Engineer: The target is a glyoxalase/fosfomycin resistance/dioxygenase domain-containing protein from Xanthomonadaceae.

Target sequence: MHITPYLYFEGTCCAAFAHYQRVLGGELMLTTYAQMPPHAGSQVAIDAAAADLVMHVTLAGSDGPRLMGSDMPPGQRLQGAKPVSVGLGFDDTLEAERAYAALAEGGQVQMPFGETFWAEGFGMCTDRFGIQWLVNGRDRSL

Starting minibinder: SPRKLILPPTLPVPVKTKEIAEKIADEITERAKEMSGGEITSADVFILKEGKNYIIHIWLYKN

Folding the sequences together gives this model.
């Protein structure tokens, strides 16, 4: 089982992760919205004012990813939402299912835990405290 | 401005090809729209290569 926090910022992600790298060590892998066109079907427009916003950053150690984050996409704000979501990866799908059920209790379900083509089980929820969770059981061979 | 749900982009798997990443993004987007009963109306998707794997970054929007 592994846990990967994902942090959201409103324009300060690059500065924050530079600071986290100084404190924690590790290697930064950072991509801006200007460096990546949106995938087909997306409606976001990336203008010059938003070009330097961080689309994704990983702070990685020798044991893999430790922290990840992004700036909100152009024109978007958190609006009181919590600035974090958490990824859980399990080797045991039954453990993943039990964890998902406990986290989702009293919260909101975005995707119920169930089989997908990439995992024996996957689900997305917001817990009763307002924290978003993605829960993945055992990976399938693709 | 549209409201949205924020999803972490690194789950569910280490994704080895862009084509698989695109299929995952499509399925998550479609399921989110279905589960919302039409409240979620659009998504912005970014797929980036990081090392040997692909990161899927999905922003979901509602009116």
């Amino acid at each position: 089982m592994h846990i990967t926090p994902y942090l959201y910022f409103e324009g300060t992600c690059c500065a924050a992760f530079a600071h986290y790298q100084r404190v924690l060590g590790g290697e930064l892998m950072l991509t801006t919205y200007a460096q990546m066109p949106p995938h087909a079907g997306s409606q976001v427009a990336i203008d010059a004012a938003a070009a330097d916003l961080v689309m994704h950053v990983t702070l990685a150690g020798s044991d893999g990813p430790r922290l990840m984050g992004s700036d909100m996409p152009p024109g978007q704000r958190l609006q009181g939402a919590k600035p974090v979501s958490v990824g859980l990866g399990f080797d045991d799908t039954l453990e993943a299912e039990r964890a998902y059920a406990a986290l989702a209790e009293g919260g909101q379900v975005q995707m119920p835990f169930g089989e997908t083509f990439w995992a024996e089980g996957f689900g997305m929820c917001t817990d009763r405290f307002g924290i978003q969770w993605l829960v993945n059981g055992r990976d399938r061979s693709l | 401005s549209p409201r949205k749900l924020i999803l972490p982009p690194t789950l569910p798997v280490p994704v080895k090809t862009k084509e698989i990443a695109e299929k995952i993004a499509d399925e998550i987007t479609e399921r989110a729209k279905e589960m919302s009963g039409g409240e979620i109306t659009s998504a912005d998707v970014f797929i980036l290569k990081e090392g040997k794997n692909y990161i899927i970054h999905i922003w979901l929007y509602k009116n």

Analyst: All structures and binding effects here are computed predictions, not laboratory measurements.

Engineer: Glu27, in the binder's helix, rests against target Phe117 and Trp118. Does the E27D variant gain or lose predicted affinity?

Analyst: Neither, so the starting design remains the incumbent. Aspartate keeps the charge and, although one carbon shorter, still reaches both rings.

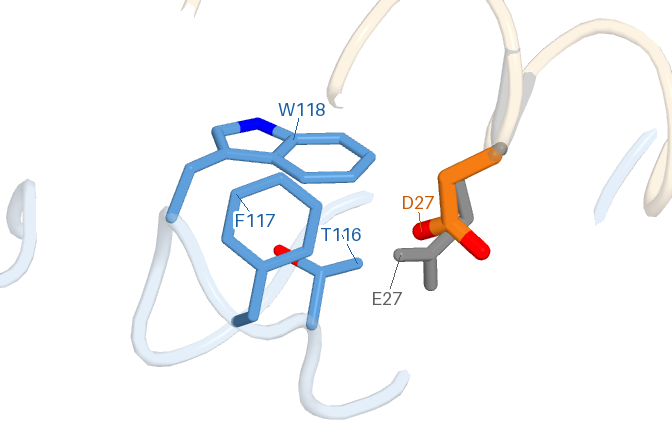
E27D beside target Thr116, Phe117 and Trp118, with the old side chain gray, the new one orange and target residues blue. These views use one predicted model apiece and draw its polar contacts as dashes; some don't hold up in repeat predictions, and the text doesn't count them.

Engineer: In that helix, Lys23 touches target Phe117, Ala32 grazes target Gln110, and Met35 lies against target Pro112. Does K23R/A32V/M35N hurt predicted binding?

Analyst: No, it helps greatly, and this variant becomes the incumbent. Arg23 stays on Phe117, the larger Val32 packs against target Gln110 and Met124, and Asn35 touches Gln110 while hydrogen-bonding to the target's Val109 backbone. Fuller packing and the new bond may both contribute, but the mutations arrive together, so none gets individual credit.

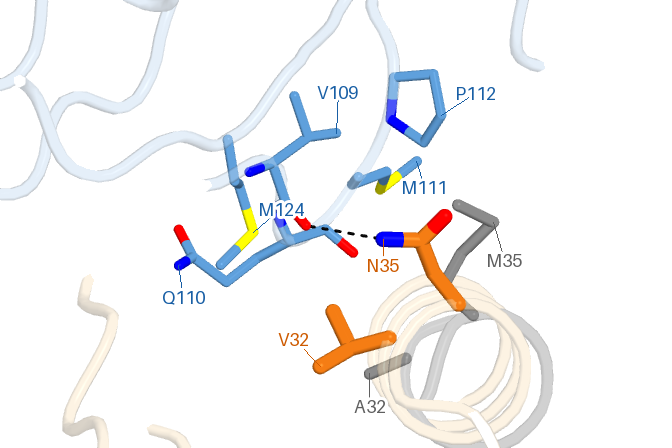
M35N and A32V with target Val109, Gln110, Met111, Pro112 and Met124.

Engineer: Suppose K18P is present, replacing a helix lysine with no steady target contact. Is the binder predicted to be poorer?

Analyst: Yes, poorer, so Lys18 stays. Proline makes no steady contact either, but binder Pro8 and Thr10 lose interactions with target Tyr8 and Tyr6, respectively. Proline restricts the backbone and lacks an amide hydrogen, so it may disturb the helix and shift distant contacts.

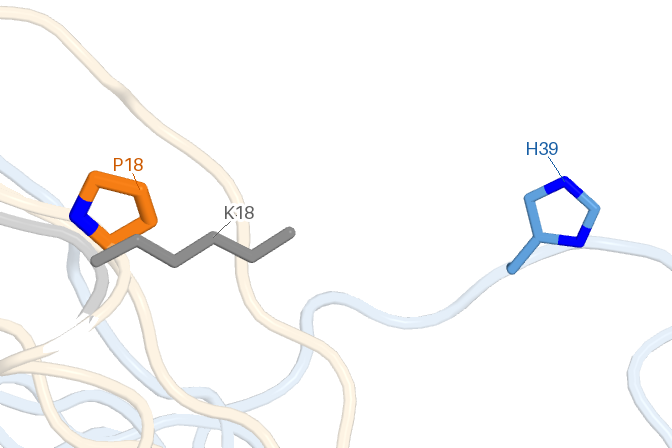
K18P with target His39.

Engineer: Tyr61, on the binder's fourth strand, lies against target Gln76. Does Y61Q make the modelled binder stickier?

Analyst: No, far less sticky, and we keep tyrosine. Gln61 finds no lasting partner, and binder Leu11 loses target Leu134. A broad ring probably offers a packing surface that a flexible amide cannot replace.

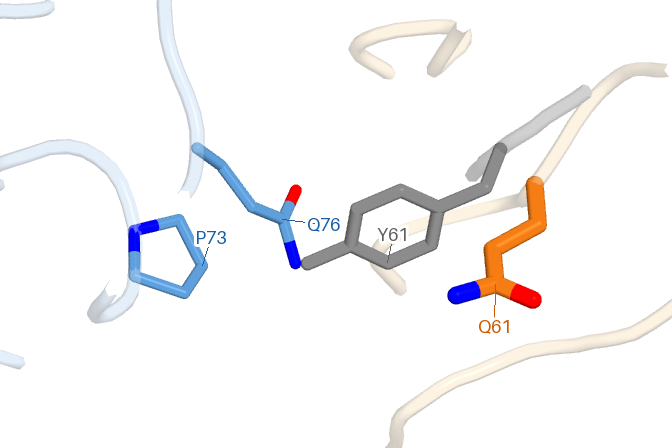
Y61Q with target Pro73 and Gln76.

Engineer: Pro9, in a binder loop, sits against target Met124. Which way does predicted affinity move with P9D?

Analyst: It drops sharply, so proline stays. Asp9 still touches Met124, but puts a charge against a hydrophobic side chain. That mismatch, or a looser loop without the proline ring, could explain the drop.

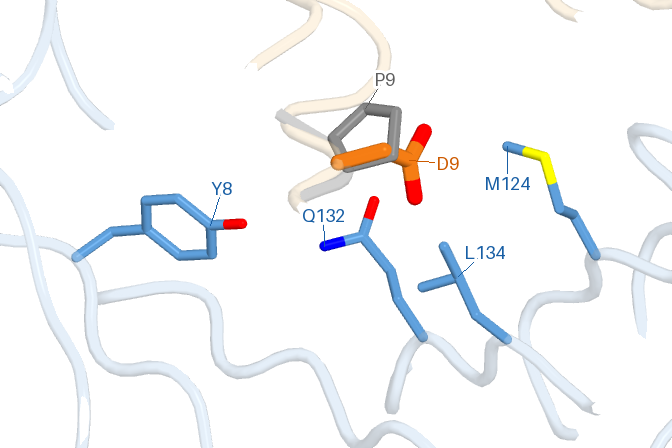
P9D with target Tyr8, Met124, Gln132 and Leu134.

Engineer: His57, on the fourth strand, only brushes target Tyr8, Tyr33, Met55 and Ser70. Is H57F expected to hurt binding?

Analyst: Yes, badly, and the incumbent stands. Phe57 packs against target Met55 and His56, yet binder Val45 loses its backbone hydrogen bond to target Ser42. The larger ring, which cannot form histidine's hydrogen bonds, may fit this partly polar spot poorly.

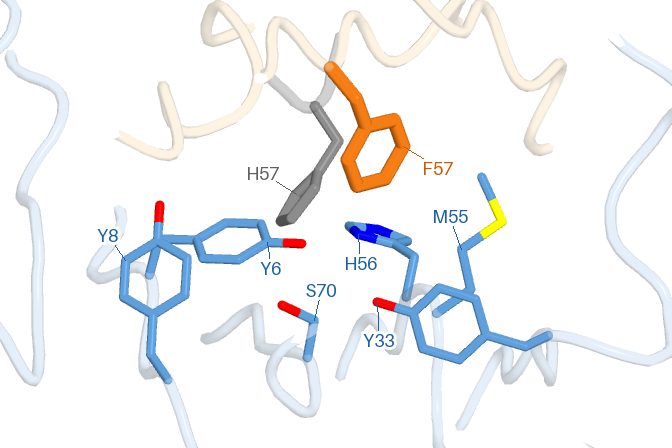
H57F with target Tyr6, Tyr8, Tyr33, Met55, His56 and Ser70.

Engineer: Helix residues Ile24 and Glu27 both touch target Phe117 and Trp118, while fourth-strand Trp59 covers target Asp71, Met72 and Pro73. Would I24M/E27Y/W59L give a poorer binder in the predictions?

Analyst: Yes, a poorer one, so none is kept. Met24 and Tyr27 retain both aromatic partners, and Tyr27 adds target Met111 and Thr116, but Leu59 reaches only Pro73. Losing tryptophan's wide face may outweigh the additions, though this variant cannot separate the causes.

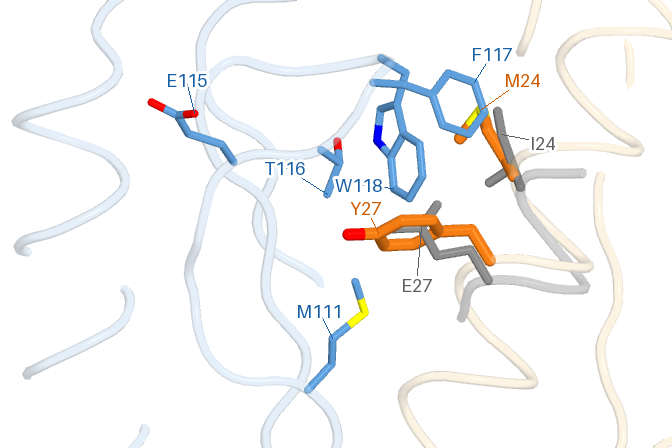
E27Y and I24M with target Met111, Glu115, Thr116, Phe117 and Trp118.

Engineer: Glu50, on the third strand, touches target Met29 and hydrogen-bonds to target Thr58. Is the binder predicted to be stickier with E50I?

Analyst: No, less sticky, so glutamate stays. Isoleucine keeps the Met29 contact but has no polar group for Thr58. Hydrophobic packing alone apparently does not replace that bond.

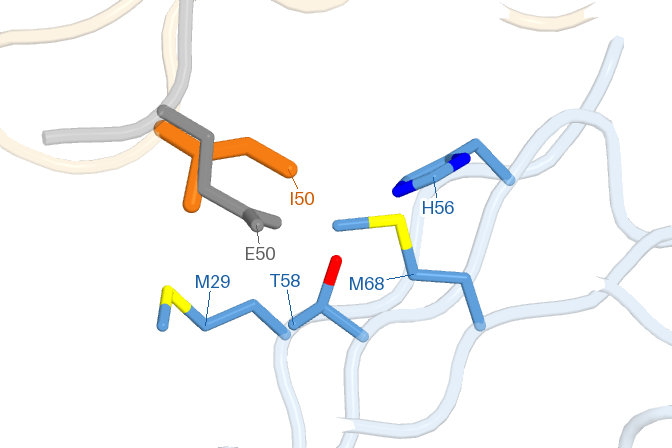
E50I with target Met29, His56, Thr58 and Met68.

Engineer: Ile47, on the same strand, scarcely touches target Met36. Does I47Q gain or lose computed affinity?

Analyst: It loses a great deal and is discarded. Gln47 merely grazes target Met36 and His39, so its contacts do not explain the result. Isoleucine favors strands and may support the binder's own fold.

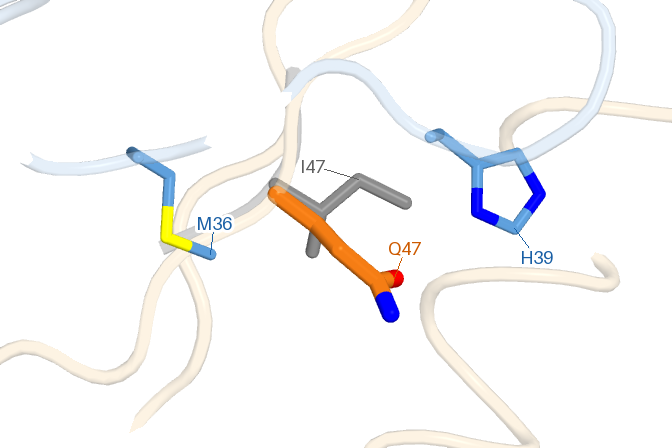
I47Q with target Met36 and His39.

Engineer: The incumbent's Asn35 touches target Gln110 and bonds to the target's Val109 backbone. Does N35L harm modelled binding?

Analyst: Yes, it does, so we keep asparagine. Leucine moves onto target Pro112, where the original methionine sat, and binder Val32 loses Gln110. This end of the helix seems to prefer a small polar side chain that can engage the target's backbone.

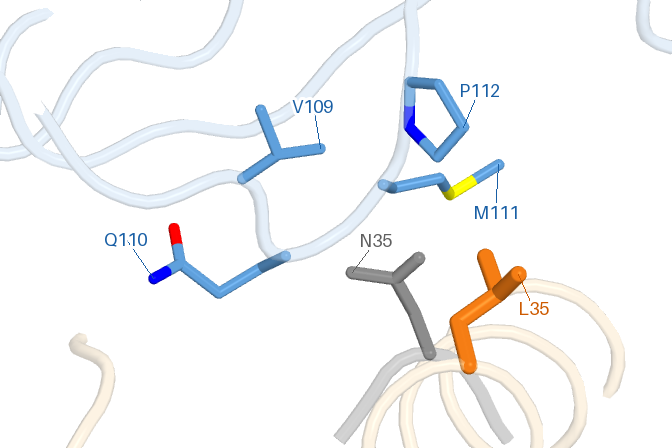
N35L with target Val109, Gln110, Met111 and Pro112.

Engineer: First-strand Leu5 touches target Met72 and Leu78 and pairs backbones with target Gln79. Helix residue Glu22 touches target His39. Third-strand Asp44 contacts target Ser42 and Val44 and hydrogen-bonds to the backbone of target Gln43 and Val44. Suppose we have L5M/E22D/D44I. Is the binder expected to be poorer?

Analyst: Yes, much poorer, and the incumbent holds. Met5 trades its partners for target Gln110, Asp22 stays on His39, and Ile44 keeps only the packing against Val44. A displaced first strand and the lost aspartate hydrogen bonds are both plausible causes, but neither is isolated.

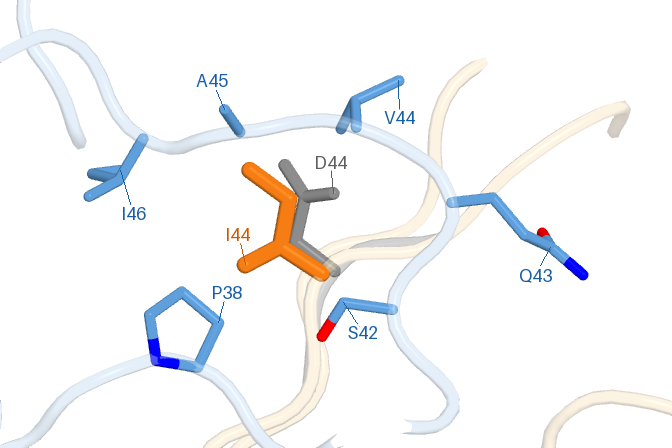
D44I with target Pro38, Ser42, Gln43, Val44, Ala45 and Ile46.

Engineer: Back at binder Glu50, with its target partners Met29 and Thr58, does E50A make the predicted complex stickier?

Analyst: No, less sticky, so it is dropped. Alanine is too short to hold either partner. Both it and isoleucine give up the Thr58 bond, which suggests that glutamate's polar tip matters.

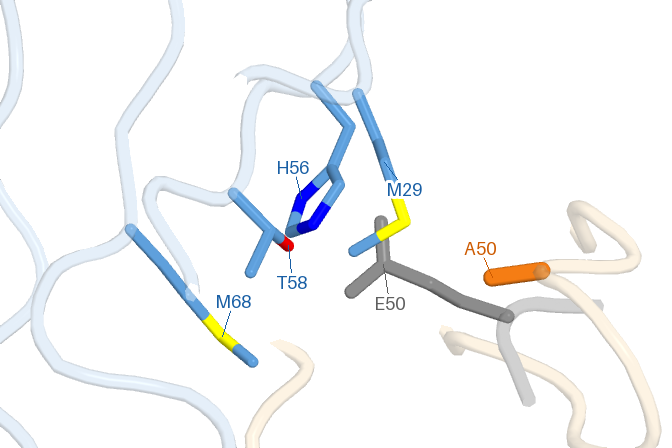
E50A with target Met29, His56, Thr58 and Met68.

Engineer: Pro12, on the second strand, has no lasting target contact. Does predicted affinity rise or fall with P12E?

Analyst: It rises greatly, making this variant the incumbent. Glu12 forms a salt bridge with target Arg66. Elsewhere, binder His57 gains a hydrogen bond to target His56, and binder Ile28 regains target Met124. The charge pair is the likeliest reason, though removing proline may also relax the strand.

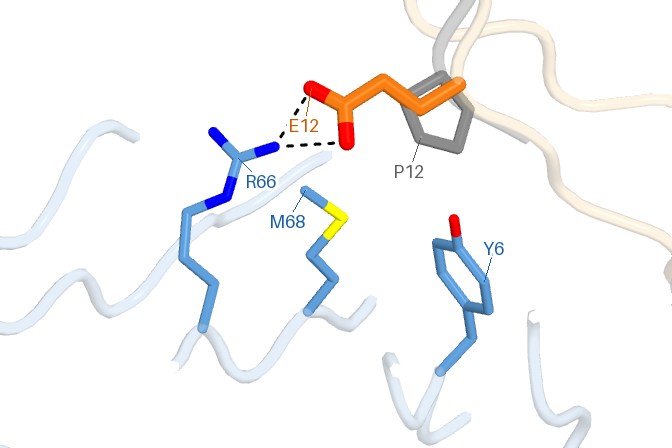
P12E with target Tyr6, Arg66 and Met68.

Engineer: In this incumbent, Glu27 still rests on target Phe117 and Trp118. Does E27D hurt predicted binding here?

Analyst: No, it is essentially unchanged, and Glu27 stays. Aspartate now touches only Trp118, so this position's contact with Phe117 appears dispensable.

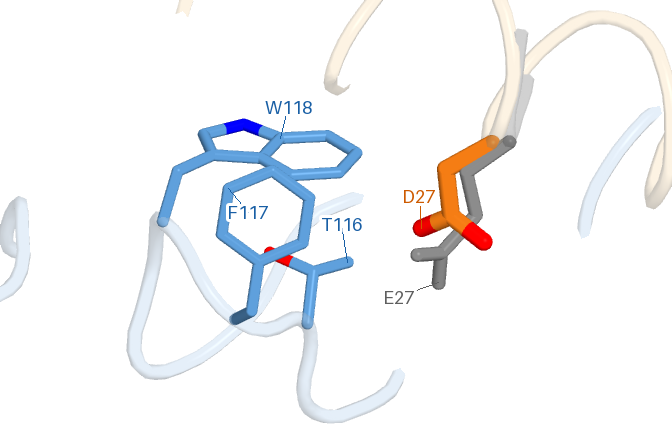
E27D with target Thr116, Phe117 and Trp118.

Engineer: First-strand Ile6 touches target Gly80, loop residue Pro9 touches target Met124 and Leu134, and helix residue Arg31 touches target Met111. Would I6A/P9Q/R31M leave a poorer binder in the model?

Analyst: Yes, a far poorer one, so all three are rejected. Ala6 only skims target Ala81, Gln9 keeps Met124 but loses Leu134, and Met31 stays on Met111. Binder Leu5 also loses target Gln76 and Arg77. The result echoes P9D, another polar replacement for that proline, but the other mutations may share responsibility.

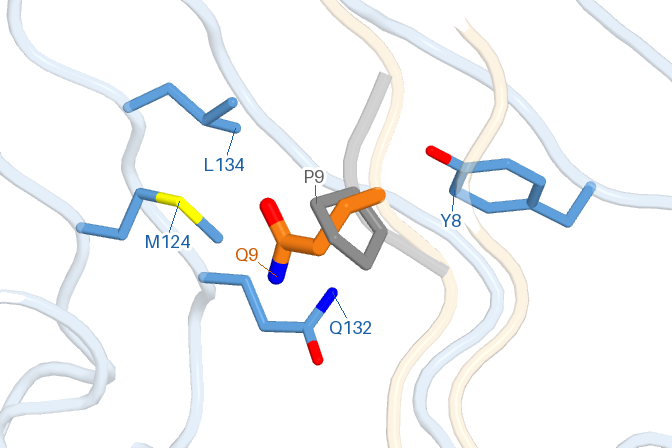
P9Q with target Tyr8, Met124, Gln132 and Leu134.

Engineer: Helix residues Lys18, Glu19 and Thr29 have no steady target partners. Is K18E/E19K/T29S predicted to be stickier?

Analyst: No, about equally sticky, so the incumbent stays. The replacements also make no steady contact, and tolerance of glutamate at 18 suggests that the earlier cost came from proline itself. Binder Asn35 loses its contacts with target Val109 and Gln110, which cautions against giving its hydrogen bond too much weight.

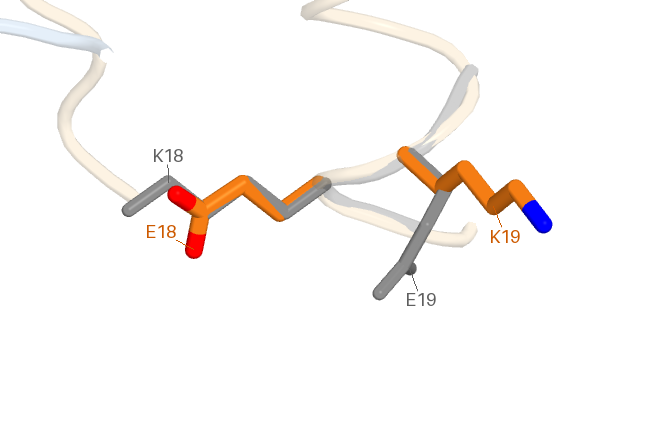
K18E and E19K, with no target residue close enough to be drawn.

Engineer: Which design is best overall?

Analyst: The one carrying P12E/K23R/A32V/M35N. It is predicted to bind far better than the start, with a confidently modelled interface.

Its sequence is: SPRKLILPPTLEVPVKTKEIAERIADEITERVKENSGGEITSADVFILKEGKNYIIHIWLYKN

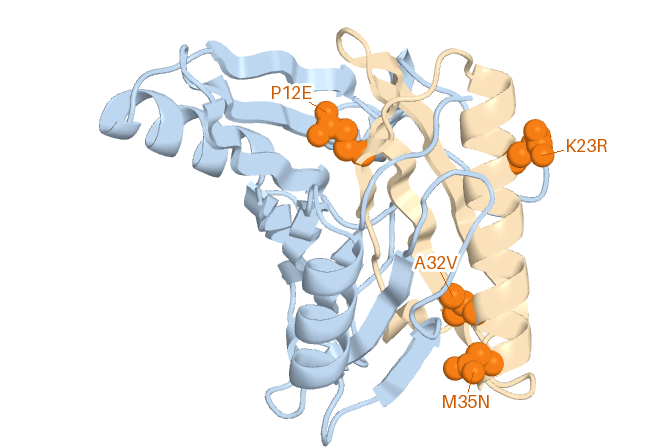
The whole final complex, with the target pale blue, the binder pale orange and the side chains that differ from the start as orange spheres.

Engineer: What does this target want from a binder?

Analyst: The predictions favor broad hydrophobic packing with well-placed polar partners. Binder Pro9, Leu11, Ile24, Ile28 and Val32 cover the patch formed by target Phe117, Trp118, Phe122, Met124 and Leu134. Binder Phe46 and Leu48 meet target Met55 and its neighbors. Several of these positions are never varied, so their role is inferred from contacts alone.

Among the polar positions, the predictions favor glutamate at 12 for target Arg66, glutamate at 50 for target Thr58, histidine at 57 beside target His56, and asparagine over leucine at 35. They also favor Tyr61 against target Gln76. Evidence from combined mutations supports, less firmly, Trp59 over target Met72 and Pro73, Leu5 along target residues 76 to 79, and Asp44 against the backbone of target Gln43 and Val44.

Position 27 accepts either acid, and positions 18, 19 and 29 tolerate the polar swaps tried together. The predictions argue against proline at 18, polar replacements for Pro9 or Ile47, shrinking Tyr61, and trading the polar side chains at 35, 50 or 57 for hydrophobic ones.